# Substitutions in a minibinder against a halobacterial CBS domain protein

The target was a CBS domain containing protein from Halobacteria.

Target sequence: MIETTVETVTTPTTPTIDPETPVTEAAERLRTTEVSALVVLDSGTVVGVVTEGDIVALVAETGERPPVRAIMSTPVTTVASDATVFEAAERMRAAGVKHLPVVDDGVFLGLVSASSLAPYCSRHNVAVEWEDDPLRVDGSGTTGVTAGD

Starting binder: SNAYIEAYSKVVLGKLKELKEFLDKVIASGDKKGAEKFKELYEDSVLLYKLSLIILELASDDKKAQDQAVEEVLQYFDQIFELVEEYKKRNQ

Structure prediction before any mutation:
């Protein structure tokens, strides 16, 4: 089973902005912090995500500098911290997004992304379960099976 | 790209097939503890493969993340098959 939870892979220091932040300031934040997305908070509530792609799309269309609420990705899809990595990846795919804000009971905790999930694909502790006794001592019929298999 | 993911899928499906064939042999041997352990590992391996395909699709514009996910999955299977070989040695 994939047991790693979103809590394990969450980036709690993800930059945030408010919906009234001009897109030029959002672009500067993306550039200087070298992140691919910003979480938009309205009085502590997640209301959207602004990605580098959103900024590029705006610049391709216009020279205007609207607030981020005009271009942010909505509706926002979020994930709970106790969800599995698999559930988070499925939610990203289903919503067509590469970033999910992590929210527990309305409280913003951080961000997960497709890139942040990659290192945790194989975080299973598989070796420990098989370090049994080198001599089998259970008197089960399976010891009789090993006599010829 | 598609060729990258297809090559990866072919390799991992081959490893899943090998693990399933091994599990079937353990079941046939009557070793219930061994069968339960390798059944759990097989089922987890299938879920990991499905997860890895989702991540590779979502990270199509991030080659480093794709390479890391592939490396993690292949290392996981190396560990699985080390356990398979240890089991075989114990049950010679």
């Amino acid at each position: 089973m994939i047991e790693t939870t979103v809590e394990t892979v969450t980036t709690p220091t993800t930059p945030t902005i408010d919906p009234e932040t001009p897109v030029t300031e959002a672009a500067e934040r993306l550039r200087t912090t070298e992140v691919s997305a910003l979480v938009v908070l309205d009085s502590g509530t997640v209301v959207g995500v602004v990605t580098e792609g959103d900024i590029v799309a705006l610049v391709a269309e216009t020279g205007e500098r609207p607030p981020v609420r005009a271009i942010m990705s909505t509706p926002v899809t979020t994930v709970a911290s106790d969800a599995t990595v698999f559930e988070a990846a499925e939610r990203m795919r289903a919503a067509g997004v590469k970033h999910l804000p992590v929210v527990d009971d309305g409280v913003f905790l951080g961000l997960v992304s497709a890139s942040s999930l990659a290192p945790y694909c194989s975080r299973h502790n598989v070796a420990v379960e098989w370090e049994d006794d080198p001599l089998r001592v259970d008197g089960s019929g399976t010891t009789g099976v090993t006599a010829g298999d | 790209s598609n060729a990258y993911i297809e090559a990866y899928s072919k390799v991992v499906l081959g490893k899943l097939k090998e693990l399933k064939e091994f599990l079937d042999k353990v079941i046939a041997s009557g070793d219930k503890k061994g069968a339960e352990k390798f059944k759990e590992l097989y089922e987890d391996s299938v879920l990991l493969y499905k997860l890895s395909l989702i991540i590779l699709e979502l990270a199509s514009d991030d080659k480093k993340a794709q390479d890391q996910a592939v490396e993690e999955v292949l290392q996981y299977f190396d560990q699985i098959f080390e356990l398979v070989e240890e089991y075989k040695k114990r049950n010679q």

All structures and binding effects described here were predicted by computation, not measured.

## D31W/F38V

D31W/F38V was predicted to leave binding about the same. Binder loop residue D31 had no stable contact, whereas W31 lay against target W130, D132 and P134 and hydrogen-bonded to the D132 backbone. In binder helix 2, the smaller V38 still touched target W130. The added contacts brought no evident benefit, and the starting binder remained the current lead.

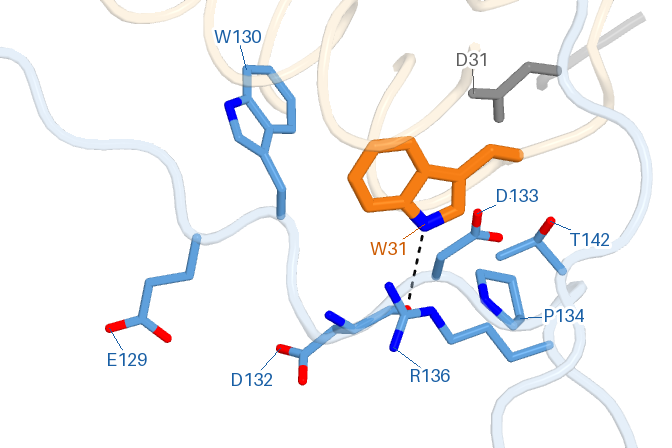
D31W, with the old side chain in gray, the new one in orange, and target residues including W130, D132 and P134 in blue. The close-ups each come from a single predicted structure, whose polar contacts are dashed; the text goes by what most predictions agree on, which may be fewer bonds.

## I55M/L83M

The binder bearing I55M/L83M was predicted to bind worse than the current lead. I55 in helix 2 had rested against target L117 and A118, and L83 in helix 3 against target V126. The mutant could not be placed reliably on the target, so its contacts offered no explanation. Neither methionine was kept.

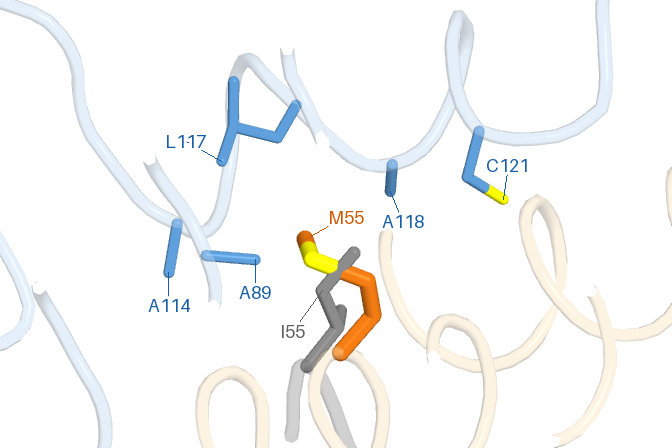
I55M with target A114, L117, A118 and C121.

## K33E/L47D/L51K

Of the current lead and the K33E/L47D/L51K mutant, the better predicted binder was the mutant. All three positions lay in helix 2. Unlike K33, E33 engaged target W130 and E131, hydrogen-bonding to the E131 backbone despite their like charges. L47 had only grazed the target, while D47 formed a salt bridge with target R123. K51 retained the leucine's contact with target F86, gave up target I2, V85 and C121, and brought a positive charge near R123.

The binder shifted, bringing its L48 and I55 onto target F86. The salt bridge plausibly helped, although this mutant could not separate the substitutions. All three were carried forward.

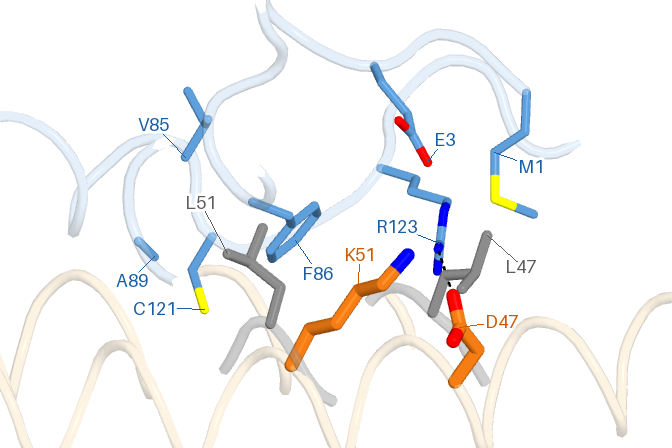
L47D/L51K with target V85, F86, C121 and R123.

## L83F

Adding L83F was expected to compromise binding. In helix 3, L83 had touched target V126 and A127, while the larger ring reached target V128 and W130 instead. Binder L48 also lost target F86, so the new packing may not have repaid what was given up. The current lead was unchanged.

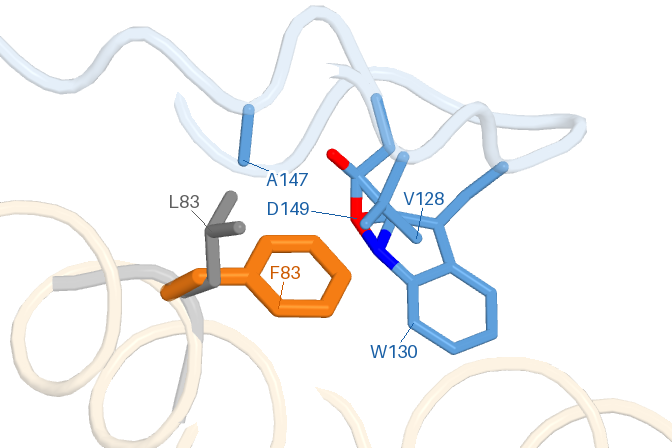
L83F with target V128 and W130, the old binder superimposed on the new pose.

## S52L

The S52L mutant was predicted to stick far less well than the current lead. Both serine and leucine at this helix 2 position only brushed target C121. Nearby, however, binder I55 lost target F86 and A89, and binder A69 lost target C121, suggesting that the extra bulk disturbed neighbouring packing. S52L was dropped.

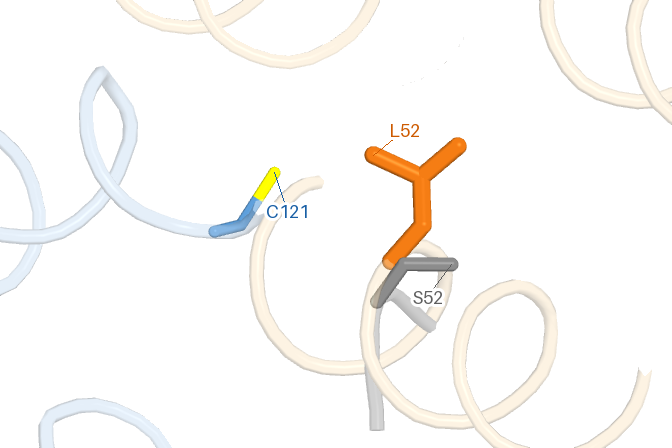
S52L with target C121.

## E72K

Between the current lead and the E72K mutant, the prediction favored the mutant. In helix 3, E72 had touched target P119 and made a backbone hydrogen bond with target S122, and K72 kept only the P119 contact. The contacts did not explain the gain, though a positive charge may have suited this generally acidic target. E72K joined the current lead.

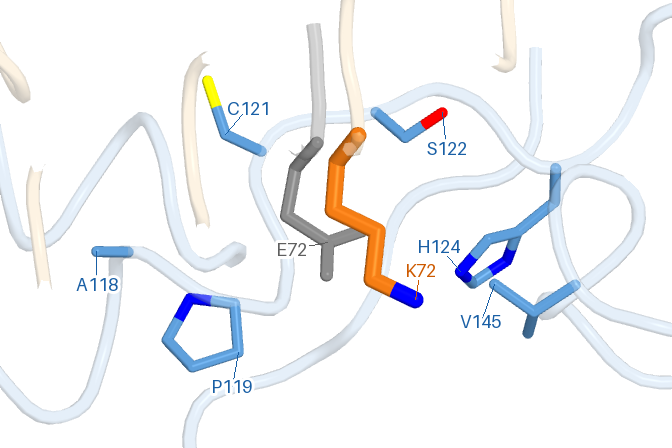
E72K with target P119 and S122.

## A59V/L83F

A59V/L83F was predicted to improve binding. In helix 2, A59 had scarcely reached target A114, and the larger valine packed against it. F83 traded the leucine's contacts with target V126 and A127 for target W130, keeping target V128.

L83F alone had been unfavorable, but that was before E72K, and A59V was never tried alone, so the gain could not be assigned to either. Both were carried forward.

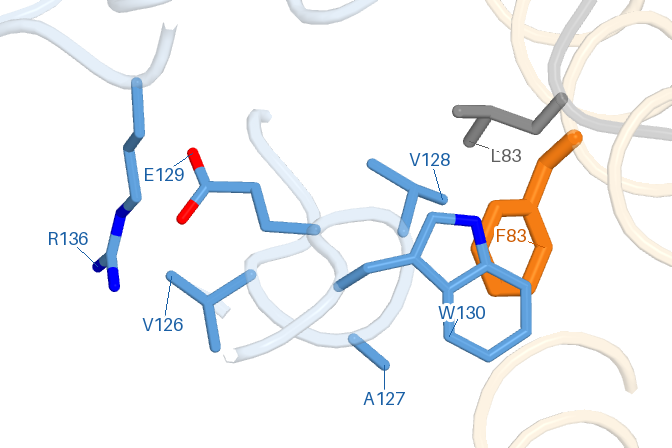
L83F with target V126, A127, V128 and W130.

## E40D/D47E/Q79V

The binder bearing E40D/D47E/Q79V was predicted to bind worse than the current lead. Positions 40 in helix 2 and 79 in helix 3 had little or no target contact before or after. E47 kept the aspartate's charge but lost its salt bridge with target R123, and as the binder shifted, its D44 lost a backbone hydrogen bond with that arginine. The longer acid may have fitted poorly. The mutant was set aside.

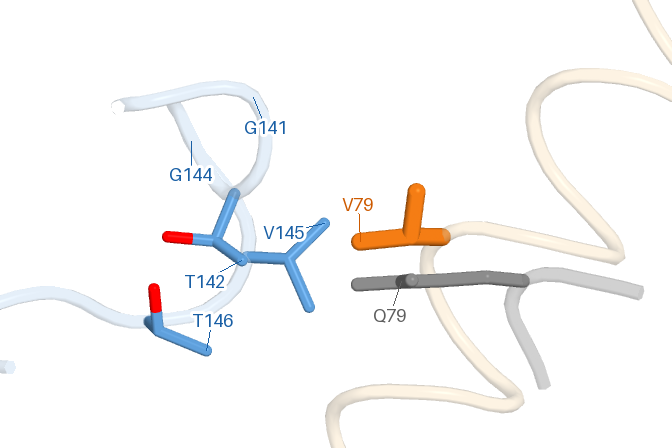
Q79V with target T142, V145 and T146.

## S52L/Y87H

Of the current lead and the S52L/Y87H mutant, the lead was by far the better predicted binder. L52 now packed against target C121, but the binder moved, its I55 losing target A89 and its A69 losing target C121. In helix 3, H87 lacked the tyrosine's contact with target W130. The result was consistent with crowding at position 52, perhaps compounded by lost aromatic packing. Neither substitution was kept.

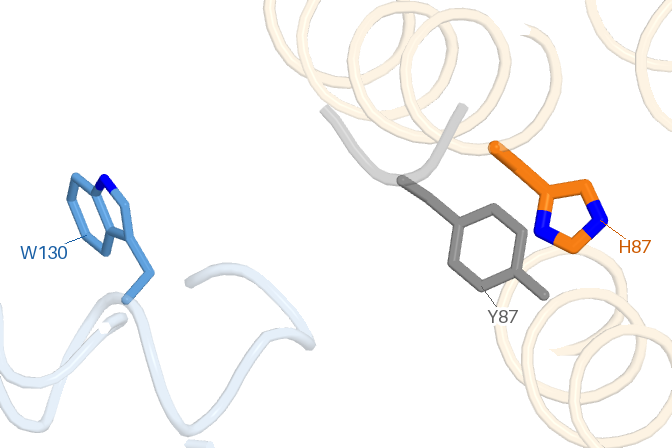
Y87H with target W130.

## A65V/A69I/E82Q

A65V/A69I/E82Q was expected to compromise binding severely. In helix 3, A65 had sat against target S115 and A69 against target A118 and C121, while E82 had no lasting contact. No dependable bound structure emerged for the mutant, which was discarded. Branched side chains may have been too large for the space the alanines occupied.

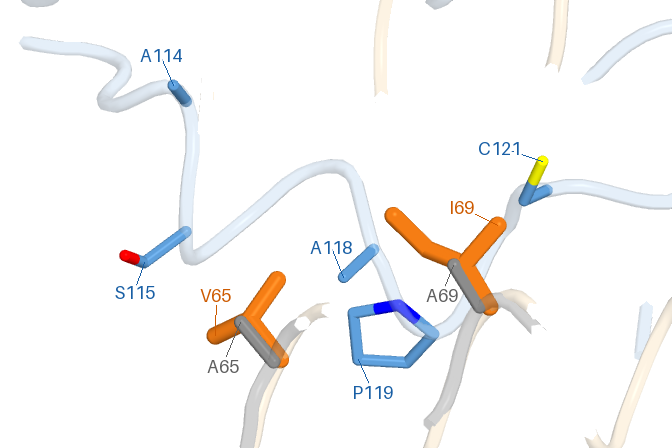
A65V/A69I with target S115, A118 and C121, the mutant superimposed on the earlier design's pose.

## D47N

With D47N, the binder was expected to hold the target far more weakly than the current lead. Asparagine, similar in size to aspartate but neutral, lost both the salt bridge and the packing with target R123. The binder shifted, and its D44 and L48 also let go of that arginine. This isolated substitution suggested that the charge of D47 anchored the surrounding interface. D47 stayed.

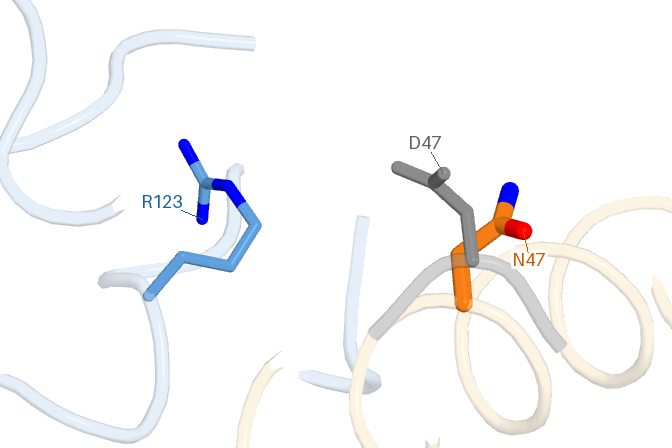
D47N with target R123.

## D62E/A65G/K72D

Between the current lead and the D62E/A65G/K72D mutant, the prediction strongly favored the lead. In the binder's loop, E62 preserved the hydrogen bond to target S115, but in helix 3, G65 lost the alanine's packing there. D72 exchanged the lysine's contact with target P119 for hydrogen bonds to target C121 and S122.

In the shifted complex, binder D47 lost its salt bridge with target R123 and binder L48 left target F86. These losses may have outweighed the new hydrogen bonds. None of the substitutions was kept.

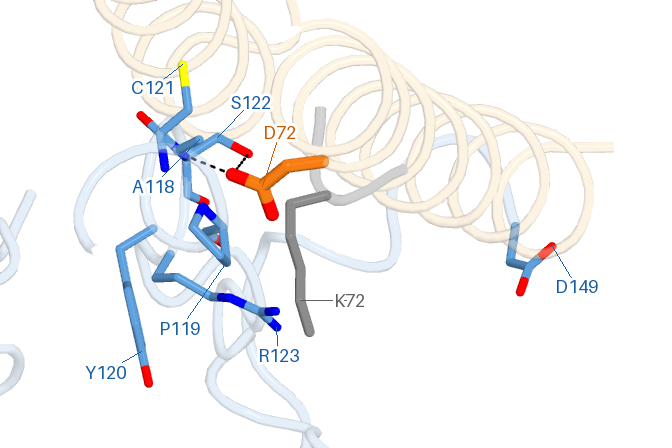
K72D with target P119, C121, S122 and R123.

## E40S/E82L/R90V

E40S/E82L/R90V was predicted to have little effect on binding. S40, like the glutamate, only skimmed target N125 and A127. In helix 3, L82 gained a hydrophobic contact with target L135, while V90 lost the arginine's packing against target W130 and its salt bridge with target D132. The binder also shifted. These changes may have cancelled or mattered little, and the current lead stood.

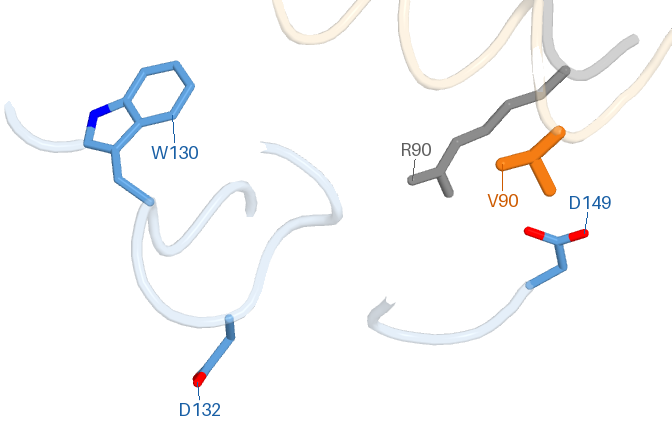
R90V with target W130 and D132.

## E86L

The binder bearing E86L was predicted to stick about as well as the current lead. Neither side chain at this helix 3 position engaged the target consistently, which may explain why removing the charge mattered little. E86L was not adopted.

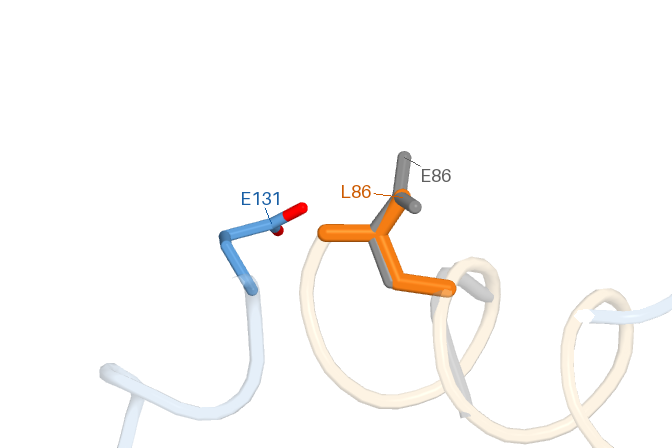
E86L with target E131, the old binder superimposed on the new pose.

## K51L/S52H/R90Y

Of the current lead and the K51L/S52H/R90Y mutant, the lead had much the better computed binding. L51 regained target I2 and V85 alongside F86, H52 only grazed target A118, and Y90 touched target L135 in place of W130 and D132. The binder moved, its D47 losing the salt bridge with target R123 and its D44 turning from that arginine to target H124. Bulk at position 52 was again a possible cause, though not isolated here. The mutant was dropped.

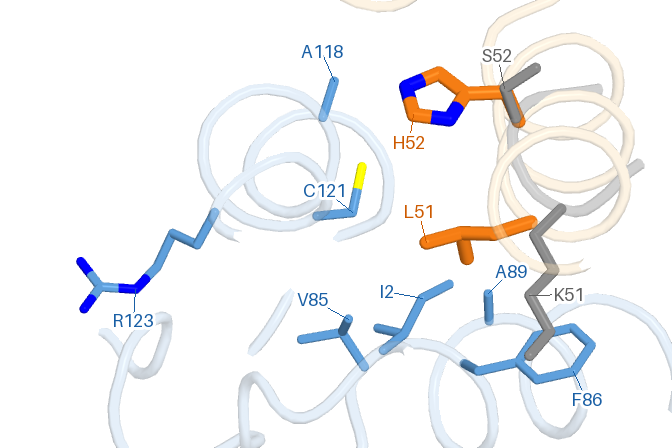
K51L/S52H with target I2, V85, F86, A118 and R123.

## F83Y

F83Y was expected to leave binding essentially untouched. Y83 kept the phenylalanine's contact with target W130 but not with target V128, suggesting that either ring could serve beside the tryptophan. F83 was retained.

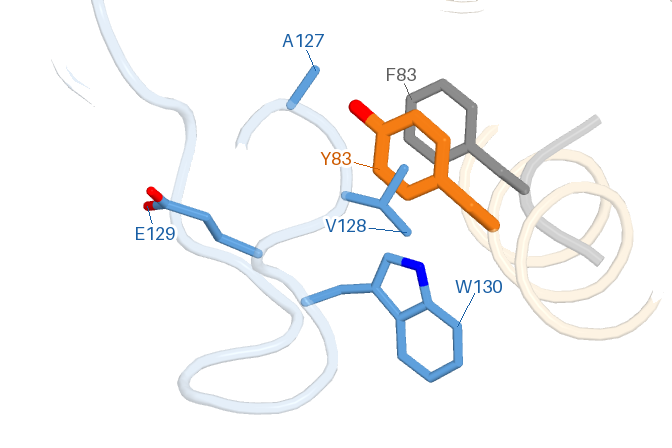
F83Y with target V128 and W130.

## K33E/L47D/L51K/A59V/E72K/L83F

The best design overall carried K33E/L47D/L51K/A59V/E72K/L83F. It was predicted to bind far better than the starting binder, with a confidently modelled interface.

Final binder: SNAYIEAYSKVVLGKLKELKEFLDKVIASGDKEGAEKFKELYEDSVDLYKKSLIILELVSDDKKAQDQAVEKVLQYFDQIFEFVEEYKKRNQ

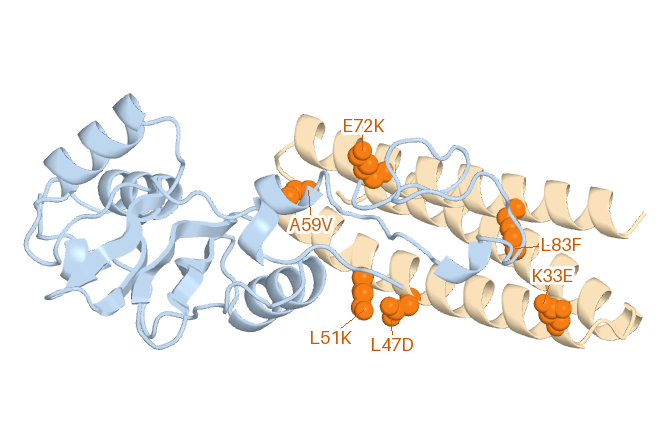
The whole final complex, with the target in pale blue, the binder in pale orange, and side chains that differ from the start as orange spheres.

The predictions favored a binder with aspartate at position 47 paired to target R123, supported by binder D44, L48 and Y76. Hydrophobic L48, I54, I55, L58 and V59 in helix 2 covered the patch formed by target F86, A89, M92 and A114, while loop residues D61 and D62 made polar contacts with target K98 and S115. In helix 3, lysine was preferred to glutamate at position 72, and aromatic side chains at 83 and 87 met target W130, although F83 was favorable only in combination.

The predictions also favored keeping binder S52 small, and probably A65 and A69 as well, beside the target segment from S115 to C121. They argued against bulk there, against neutralizing or probably lengthening D47, and against gaining contacts at the cost of its salt bridge with target R123.